Mutating a helical minibinder against a Mycoplasmatota DNA protection protein

The target, a DNA starvation/stationary phase protection protein from Mycoplasmatota: MNQTIEALNRQVADFGVLYVKLHNYHWLVNGPQFYQLHMLFEKLYDETAERLDEIAERILQIGGVPLASLKEFLARTALLEARGNETPIEMINQTIYDFTTVNEGVRASLKTAQAEGDENTVDLLIGISRSLEKHLWMLGALEK

The starting binder, 63 residues long: QRVYTEEEKETIEKDYRQAVDRASYKARQWIKSGGDGELREKAIEALREARKLEQKAQEALAQ

Modelled complex:
């Protein structure tokens, strides 16, 4: 019935996995950029949690049921989990890759919501995409 | 039924990491440009290539 609900649930899964992945990086990062990266990954997973909540609540508002278990997240996500042995540079590159992956999914869901005339979902997804691109810009400014 | 040796798993992971690095580089160029359309398309192409290797890496990791 509502392709927007299906599309949004793919983002729920991605943000759910990303939340745990960014915690892994926050806990395990080391090296000369430790303080900057430790704080950055915390900021990113806090925002990820906020986006997850916004998307899940939007699903409920439009009559859907959000994915709400780790098993469902892993079944639907486009992301790999953290390996647990990434170097700091690998963490940065993976985060850029993952945010780009999620942003493409958000843009696709935006098109779905537009096609169904759901302007409030479009507005939400524009804001999420803008936030993801801001973080990509910040991550791209980090030195190796 | 693909069962990978330990050497094959290491190669799969290396190839995936290299593809992620290339896609991340292209994404950074796209963002630095202020959103240039050709650079976006190159970043998306690199992302698609990395995703092919991602599926293989997930299969190898599960073993």
């Amino acid at each position: 019935m509502n392709q927007t609900i299906e599309a949004l649930n793919r983002q729920v899964a991605d943000f759910g996995v990303l939340y745990v992945k960014l915690h892994n990086y926050h806990w395990l990062v080391n090296g000369p950029q430790f303080y900057q990266l430790h704080m950055l990954f915390e900021k990113l997973y806090d925002e990820t949690a906020e986006r997850l909540d916004e998307i899940a609540e939007r699903i409920l508002q439009i009559g859907g049921v959000p994915l709400a278990s780790l098993k469902e997240f892993l079944a639907r996500t486009a992301l790999l989990e953290a390996r647990g042995n990434e170097t700091p540079i690998e963490m940065i590159n993976q985060t850029i890759y993952d945010f780009t992956t999620v942003n493409e999914g958000v843009r696709a869901s935006l098109k779905t919501a537009q096609a169904e005339g759901d302007e409030n979902t479009v507005d939400l997804l524009i804001g999420i995409s803008r936030s993801l691109e801001k973080h990509l810009w910040m991550l791209g400014a980090l030195e190796k | 039924q693909r069962v990978y040796t330990e050497e094959e798993k290491e190669t799969i992971e290396k190839d995936y990491r290299q593809a992620v690095d290339r896609a991340s580089y292209k994404a950074r160029q796209w963002i630095k440009s202020g959103g240039d359309g050709e650079l976006r398309e190159k970043a998306i192409e690199a992302l698609r290539e990395a995703r092919k290797l991602e599926q293989k890496a997930q299969e190898a990791l599960a073993q």

The site ran from a target loop bearing Leu80 and Arg83, along a helix carrying Asn93, Ile96, Tyr97, Thr100 and Glu104, to a helical patch around Leu136 and Trp137. Two binder helices lay against it. All structures and binding outcomes here were computed, not measured.

In trial 1, the mutant with leucine in place of Ser24 was predicted to bind less avidly than the starting design, which remained the current lead. On the binder's first helix, Ser24 had hydrogen-bonded to the backbone of target Asn93 and rested against Ile96. Leucine is larger and has no hydroxyl for that bond, and the mutant could not be placed reliably.

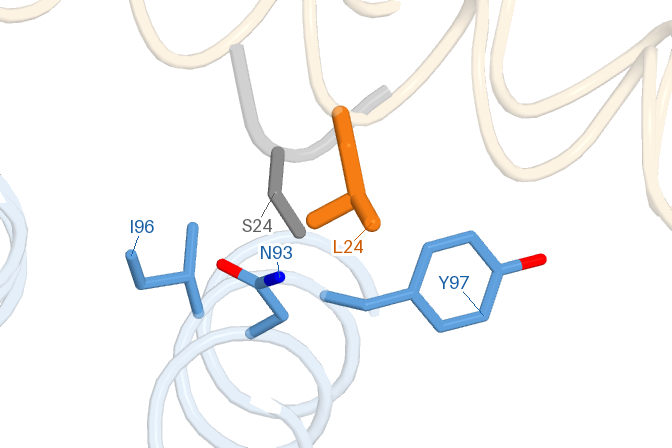
Leucine in place of Ser24 near target Asn93, Ile96 and Tyr97, with the old side chain gray, the new one orange and target residues blue. Throughout, dashed lines are the polar contacts of just the one model drawn; the text goes by what most predictions agree on, which may be fewer bonds.

Trial 2 put leucine in place of Arg28, and predicted recognition improved. Leucine kept the arginine's contacts with target Ile96 and Gly140 and added Glu143, while binder Ser24 gained a hydrogen bond to the backbone of target Tyr97. This largely nonpolar patch probably suited a hydrocarbon better than a charge. The mutant became the current lead.

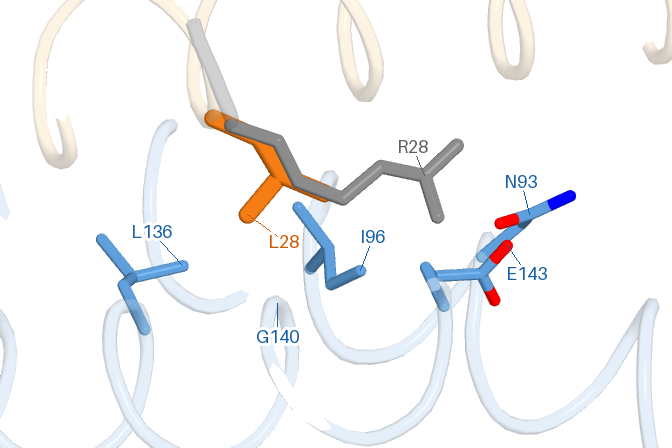
Leucine in place of Arg28, with target Ile96, Gly140 and Glu143.

For trial 3, threonine in place of Arg17 and lysine in place of Ala23, the predicted change in binding was a large decrease. No dependable pose emerged. Arg17 had touched target Glu90, near the like charge of Arg83, and Ala23 had sat against target Tyr97. Lysine may have crowded that ring, but either mutation could have been responsible, and neither was kept.

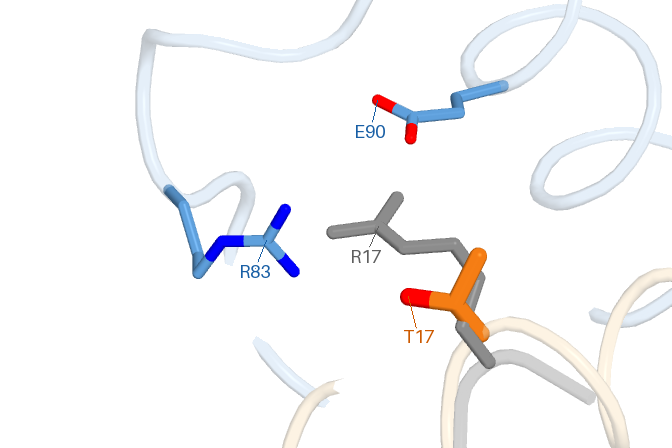
Threonine in place of Arg17, overlaid on the earlier pose, with target Arg83 and Glu90.

As for trial 4, tyrosine in place of Leu47, the model indicated much looser binding than the current lead. From the second helix, Leu47 had nestled against target Tyr97 and Thr100. The discarded mutant had no convincing pose, perhaps because the space could not take a rigid ring.

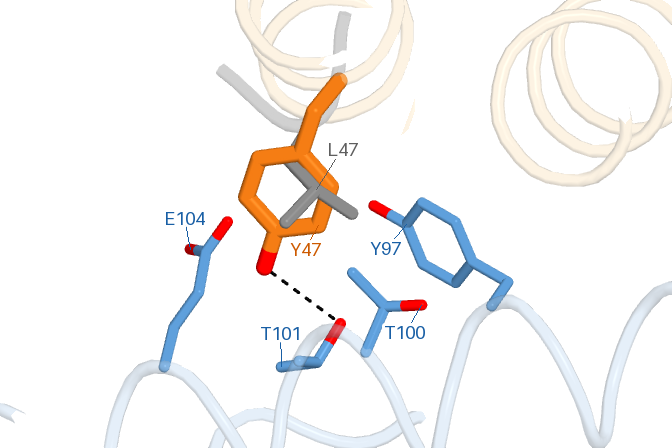
Tyrosine in place of Leu47, with target Tyr97, Thr100, Thr101 and Glu104.

In trial 5, the variant with valine in place of Glu13 and glutamate in place of Ile44 seemed in the model to bind less strongly. Glu13 had formed a salt bridge with target Arg83, which valine only grazed. Ile44 had leaned on target Glu104; glutamate put a like charge there, and binder Arg40 lost its bridge to Glu104. Both mutations plausibly hurt, and both were dropped.

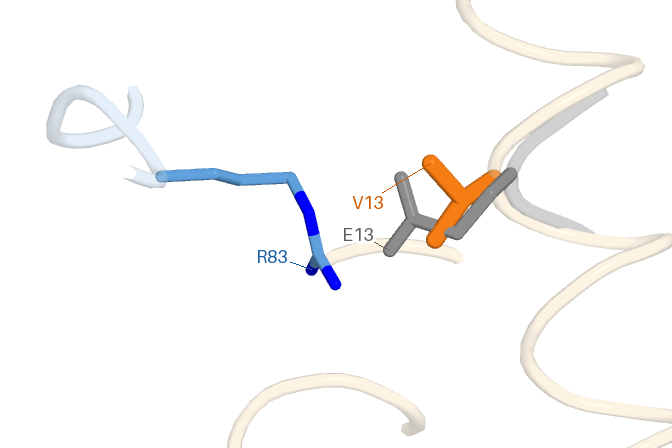
Valine in place of Glu13, with target Arg83.

With lysine in place of Arg40 in trial 6, the binder's predicted hold loosened. Arginine had bridged to target Glu104 and lain against Arg107, whereas lysine made no lasting contact. Binder Tyr16 gained a hydrogen bond to target Gln94, but Ser24 lost its bond to Tyr97. Arginine's longer reach and broad charged group apparently mattered, and it stayed.

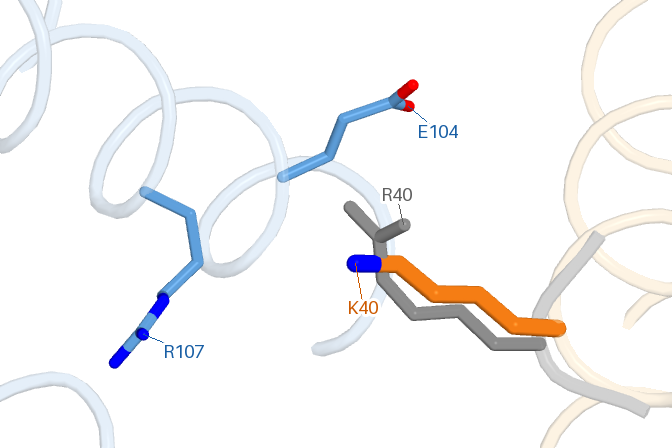
Lysine in place of Arg40, with target Glu104 and Arg107.

The trial 7 mutant, with aspartate in place of Leu47, was expected to bind far less avidly than the current lead. It found no reliable pose and was set aside. Replacing leucine's greasy contact with target Tyr97 and Thr100 by a buried carboxylate would likely be costly.

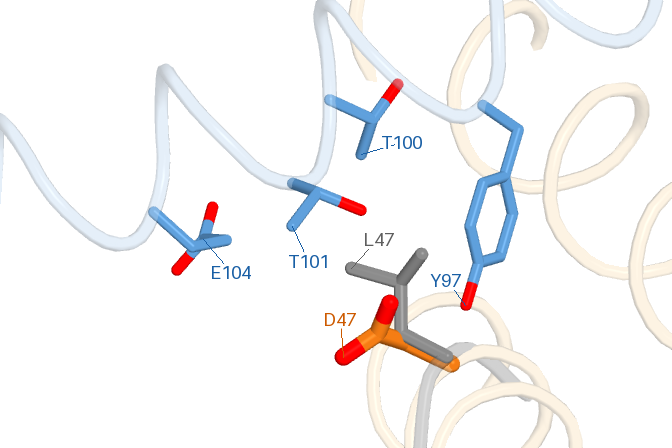
Aspartate in place of Leu47, overlaid on the earlier pose, with target Tyr97, Thr100 and Glu104.

When trial 8 put tyrosine in place of Ile44, predicted recognition continued about unaltered. The ring kept the contact with target Glu104 and also reached Thr100. The salt bridge to Glu104 passed from binder Arg40 to Arg51, so gains and losses may have balanced. The current lead kept isoleucine.

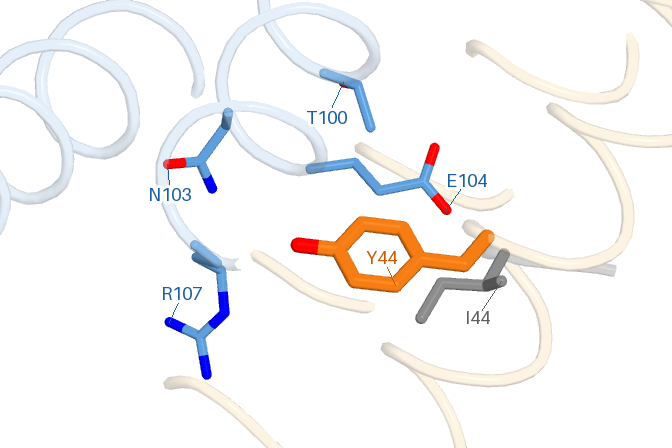
Tyrosine in place of Ile44, with target Thr100, Glu104 and Arg107.

For trial 9, leucine in place of Arg17 and aspartate in place of Ser24, computed binding fell steeply. The variant could not be positioned with confidence and was dropped. Leucine removed a positive charge beside target Glu90, and aspartate would ordinarily be unable to donate serine's hydrogen bonds to the target backbone. Their effects could not be separated.

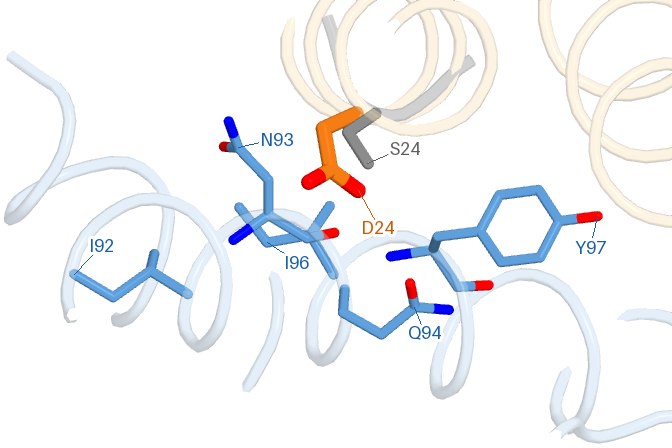
Aspartate in place of Ser24, overlaid on the earlier pose, with target Asn93, Ile96 and Tyr97.

As for trial 10, methionine in place of Tyr16, the prediction was looser binding. Tyrosine had rested on target Leu80, but methionine touched Arg83 instead. Binder Arg51 and Glu54 gained packing against target Ala78 and Tyr97 respectively, while Ser24 lost its bond to Tyr97. The ring probably covered Leu80 better than a flexible chain, and it was retained.

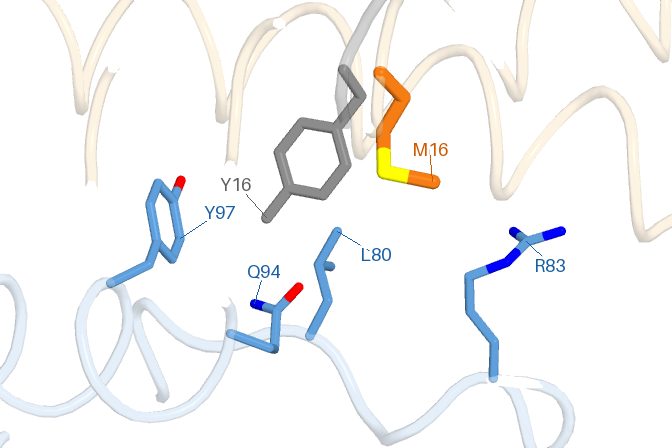
Methionine in place of Tyr16, with target Leu80, Arg83 and Gln94.

In trial 11, the variant with leucine in place of Ala27 and isoleucine in place of Leu47 appeared by calculation to bind far less strongly. Leu27 still met target Thr100, but Ile47 lost Tyr97 and merely brushed Thr100 and Glu104. Binder Trp30 and Ile31 left target Glu133, and Ser24 lost its Tyr97 bond, though Tyr16 and Arg51 gained polar contacts. Extra bulk at 27 or altered branching at 47 may have unseated the helices. Neither mutation was kept.

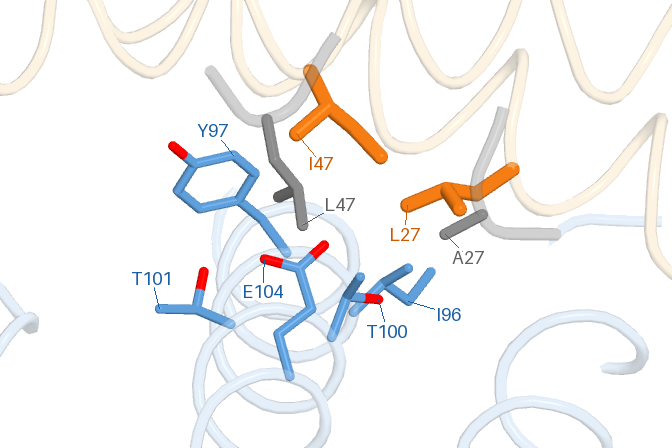
Isoleucine in place of Leu47 and leucine in place of Ala27, with target Tyr97, Thr100 and Glu104.

With leucine in place of Ile31 and lysine in place of Arg51 in trial 12, the modelled hold loosened. Leu31 met the same target residues as isoleucine, Glu133, Leu136 and Trp137, but neighboring binder Trp30 lost Glu133. Lys51 hydrogen-bonded to the backbone of target Ala78 and touched Thr101, both only grazed by arginine, and binder Tyr16 bonded to target Gln94. These contacts did not clearly explain the decline, and the pair was dropped.

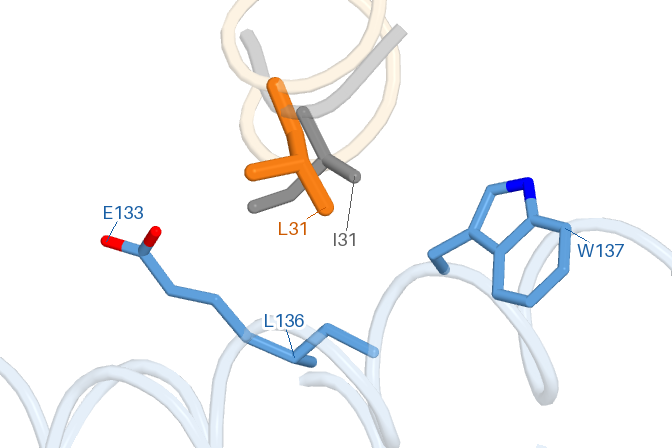
Leucine in place of Ile31, with target Glu133, Leu136 and Trp137.

The trial 13 mutant, with lysine in place of Ser24, was predicted to bind far less avidly. It gave no trustworthy pose and was discarded. Serine had bonded to the backbone of target Asn93 and Tyr97, and every replacement tried was larger, suggesting a tight space suited to a small hydroxyl.

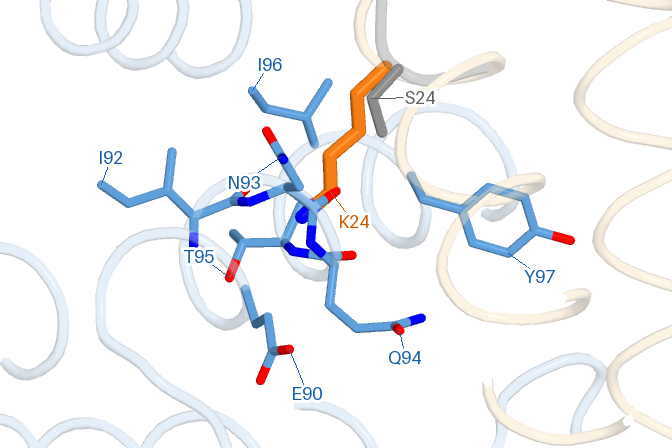
Lysine in place of Ser24, overlaid on the earlier pose, with target Asn93, Ile96 and Tyr97.

When trial 14 put tyrosine in place of Arg17 and aspartate in place of Ile44, predicted recognition deteriorated sharply. No reliable pose remained, and the current lead stood. The pair removed a positive charge near target Glu90 and added a negative one near Glu104. The second change echoed trial 5, though neither trial isolated it.

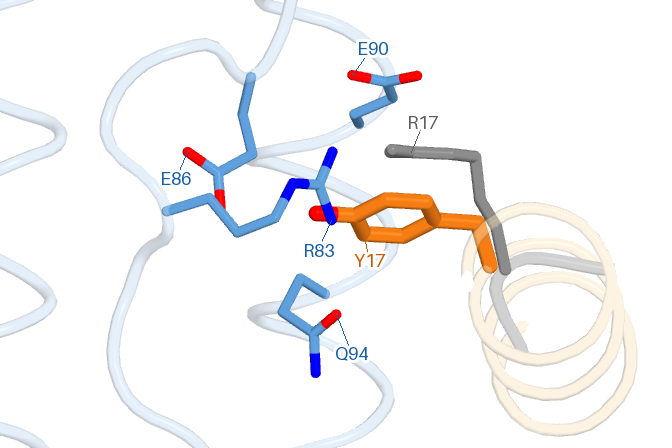
Tyrosine in place of Arg17, overlaid on the earlier pose, with target Arg83 and Glu90.

For trial 15, lysine in place of Arg51 alone, the predicted change in binding was an increase. Where arginine had made only glancing contact, lysine hydrogen-bonded to target Thr101 and the Ala78 backbone and lay against Tyr97. Binder Leu47 also reached Thr101. The slimmer side chain seemed to fit better, which pointed to Leu31 as the liability in trial 12. This mutant became the current lead.

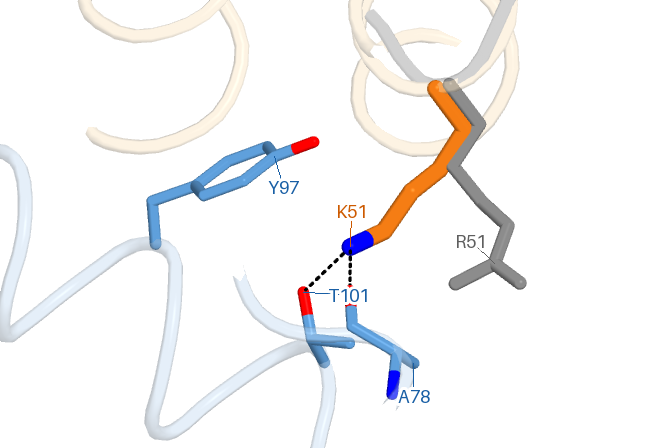
Lysine in place of Arg51, with target Ala78, Tyr97 and Thr101.

As for trial 16, threonine in place of Glu54 and arginine in place of Leu61, the model indicated much tighter binding. Thr54 stayed against target Leu80 but gave up glutamate's hydrogen bond to Tyr97. Leu61 had touched only target Arg83; arginine added Leu80 and a hydrogen bond to the Glu81 backbone, despite the like charge of Arg83. Binder Leu28, Arg40 and Leu47 shed some packing. A better grip on the loop may have outweighed that, though neither mutation could be credited alone. Both entered the current lead.

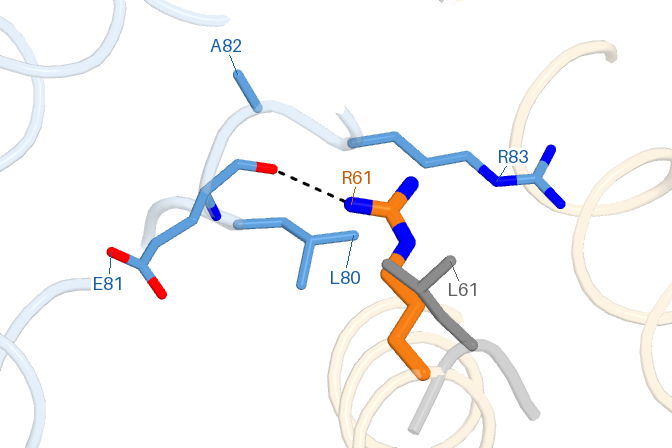
Arginine in place of Leu61, with target Leu80, Glu81 and Arg83.

In trial 17, the variant with tyrosine in place of Leu47, now on the updated lead, seemed in the model to bind far less strongly. Tyrosine touched target Tyr97 but lost Thr100, as did binder Ala27. The salt bridges from binder Glu13 and Arg17 to target Arg83 and Glu90 also broke. The ring apparently displaced the binder, so leucine stayed.

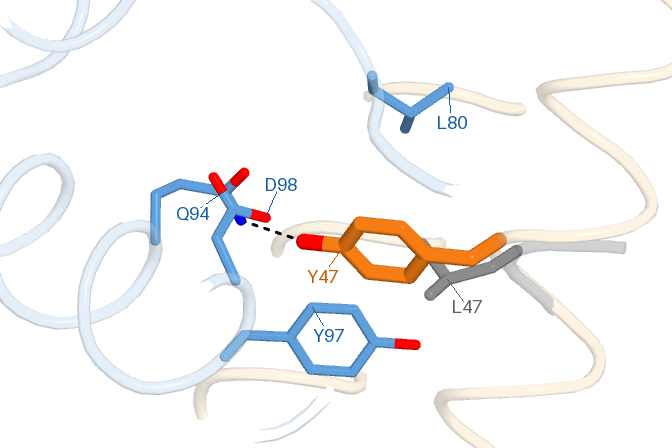
Tyrosine in place of Leu47, with the old binder overlaid on the new pose, near target Leu80, Gln94 and Tyr97.

With asparagine in place of Arg17 and tryptophan in place of Arg61 in trial 18, the predicted hold loosened. Asn17 scarcely reached target Glu90, losing the salt bridge. Trp61 still covered target Leu80 and Arg83 but lacked the bond to Glu81, and binder Val20 left target Gln94. Either lost polar link might have mattered, and neither mutation was kept.

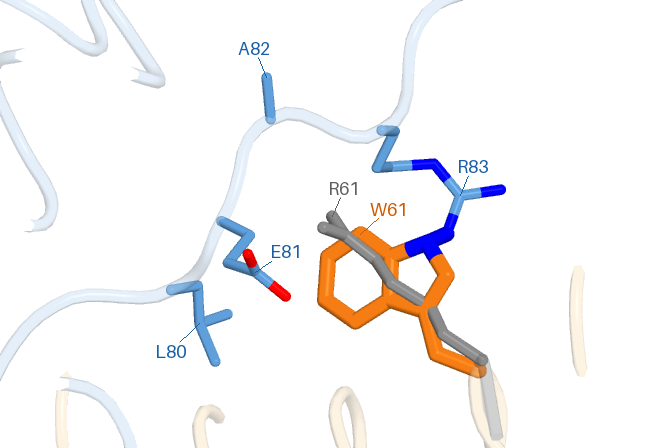
Tryptophan in place of Arg61, with target Leu80, Glu81 and Arg83.

The best design came from trial 16 and carried Leu28, Lys51, Thr54 and Arg61. It had a confidently modelled interface and was predicted to bind far better than the start.

Its sequence: QRVYTEEEKETIEKDYRQAVDRASYKALQWIKSGGDGELREKAIEALREAKKLTQKAQEARAQ

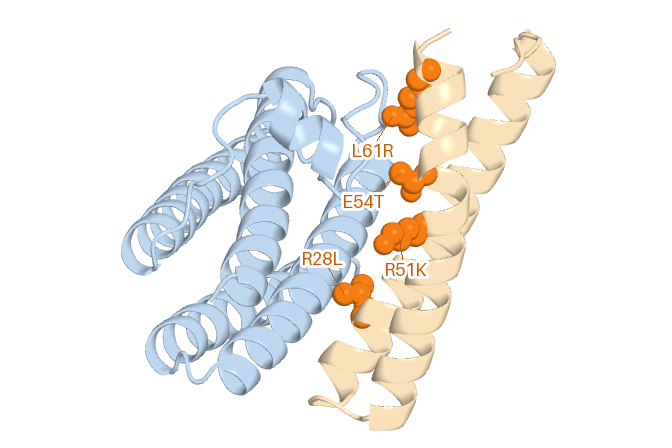
The final complex, target pale blue and binder pale orange, with side chains that differ from the start as orange spheres.

At the center of this target, the predictions favored a close fit: serine at binder position 24 for the Asn93 and Tyr97 backbone, and leucine at 47 against Tyr97 and Thr100. They disfavored larger residues at 24, a ring or an acid at 47 and, on evidence from paired mutations only, anything bulkier than alanine at 23 and 27. Leucine at 28 suited target Ile96 and Gly140, and isoleucine at 31 suited Leu136 and Trp137.

Along the target's loop, the predictions favored tyrosine at binder position 16 and the pair of Thr54 and Arg61 around Leu80. Lysine was preferred at 51, although its contacts were not evident in the final model. At the rim they favored complementary charges, with binder Glu13, Arg17 and Arg40 facing target Arg83, Glu90 and Glu104, though only Arg40 was tested alone. Binder position 44 accepted isoleucine or tyrosine, while an acid there, beside target Glu104, appeared best avoided.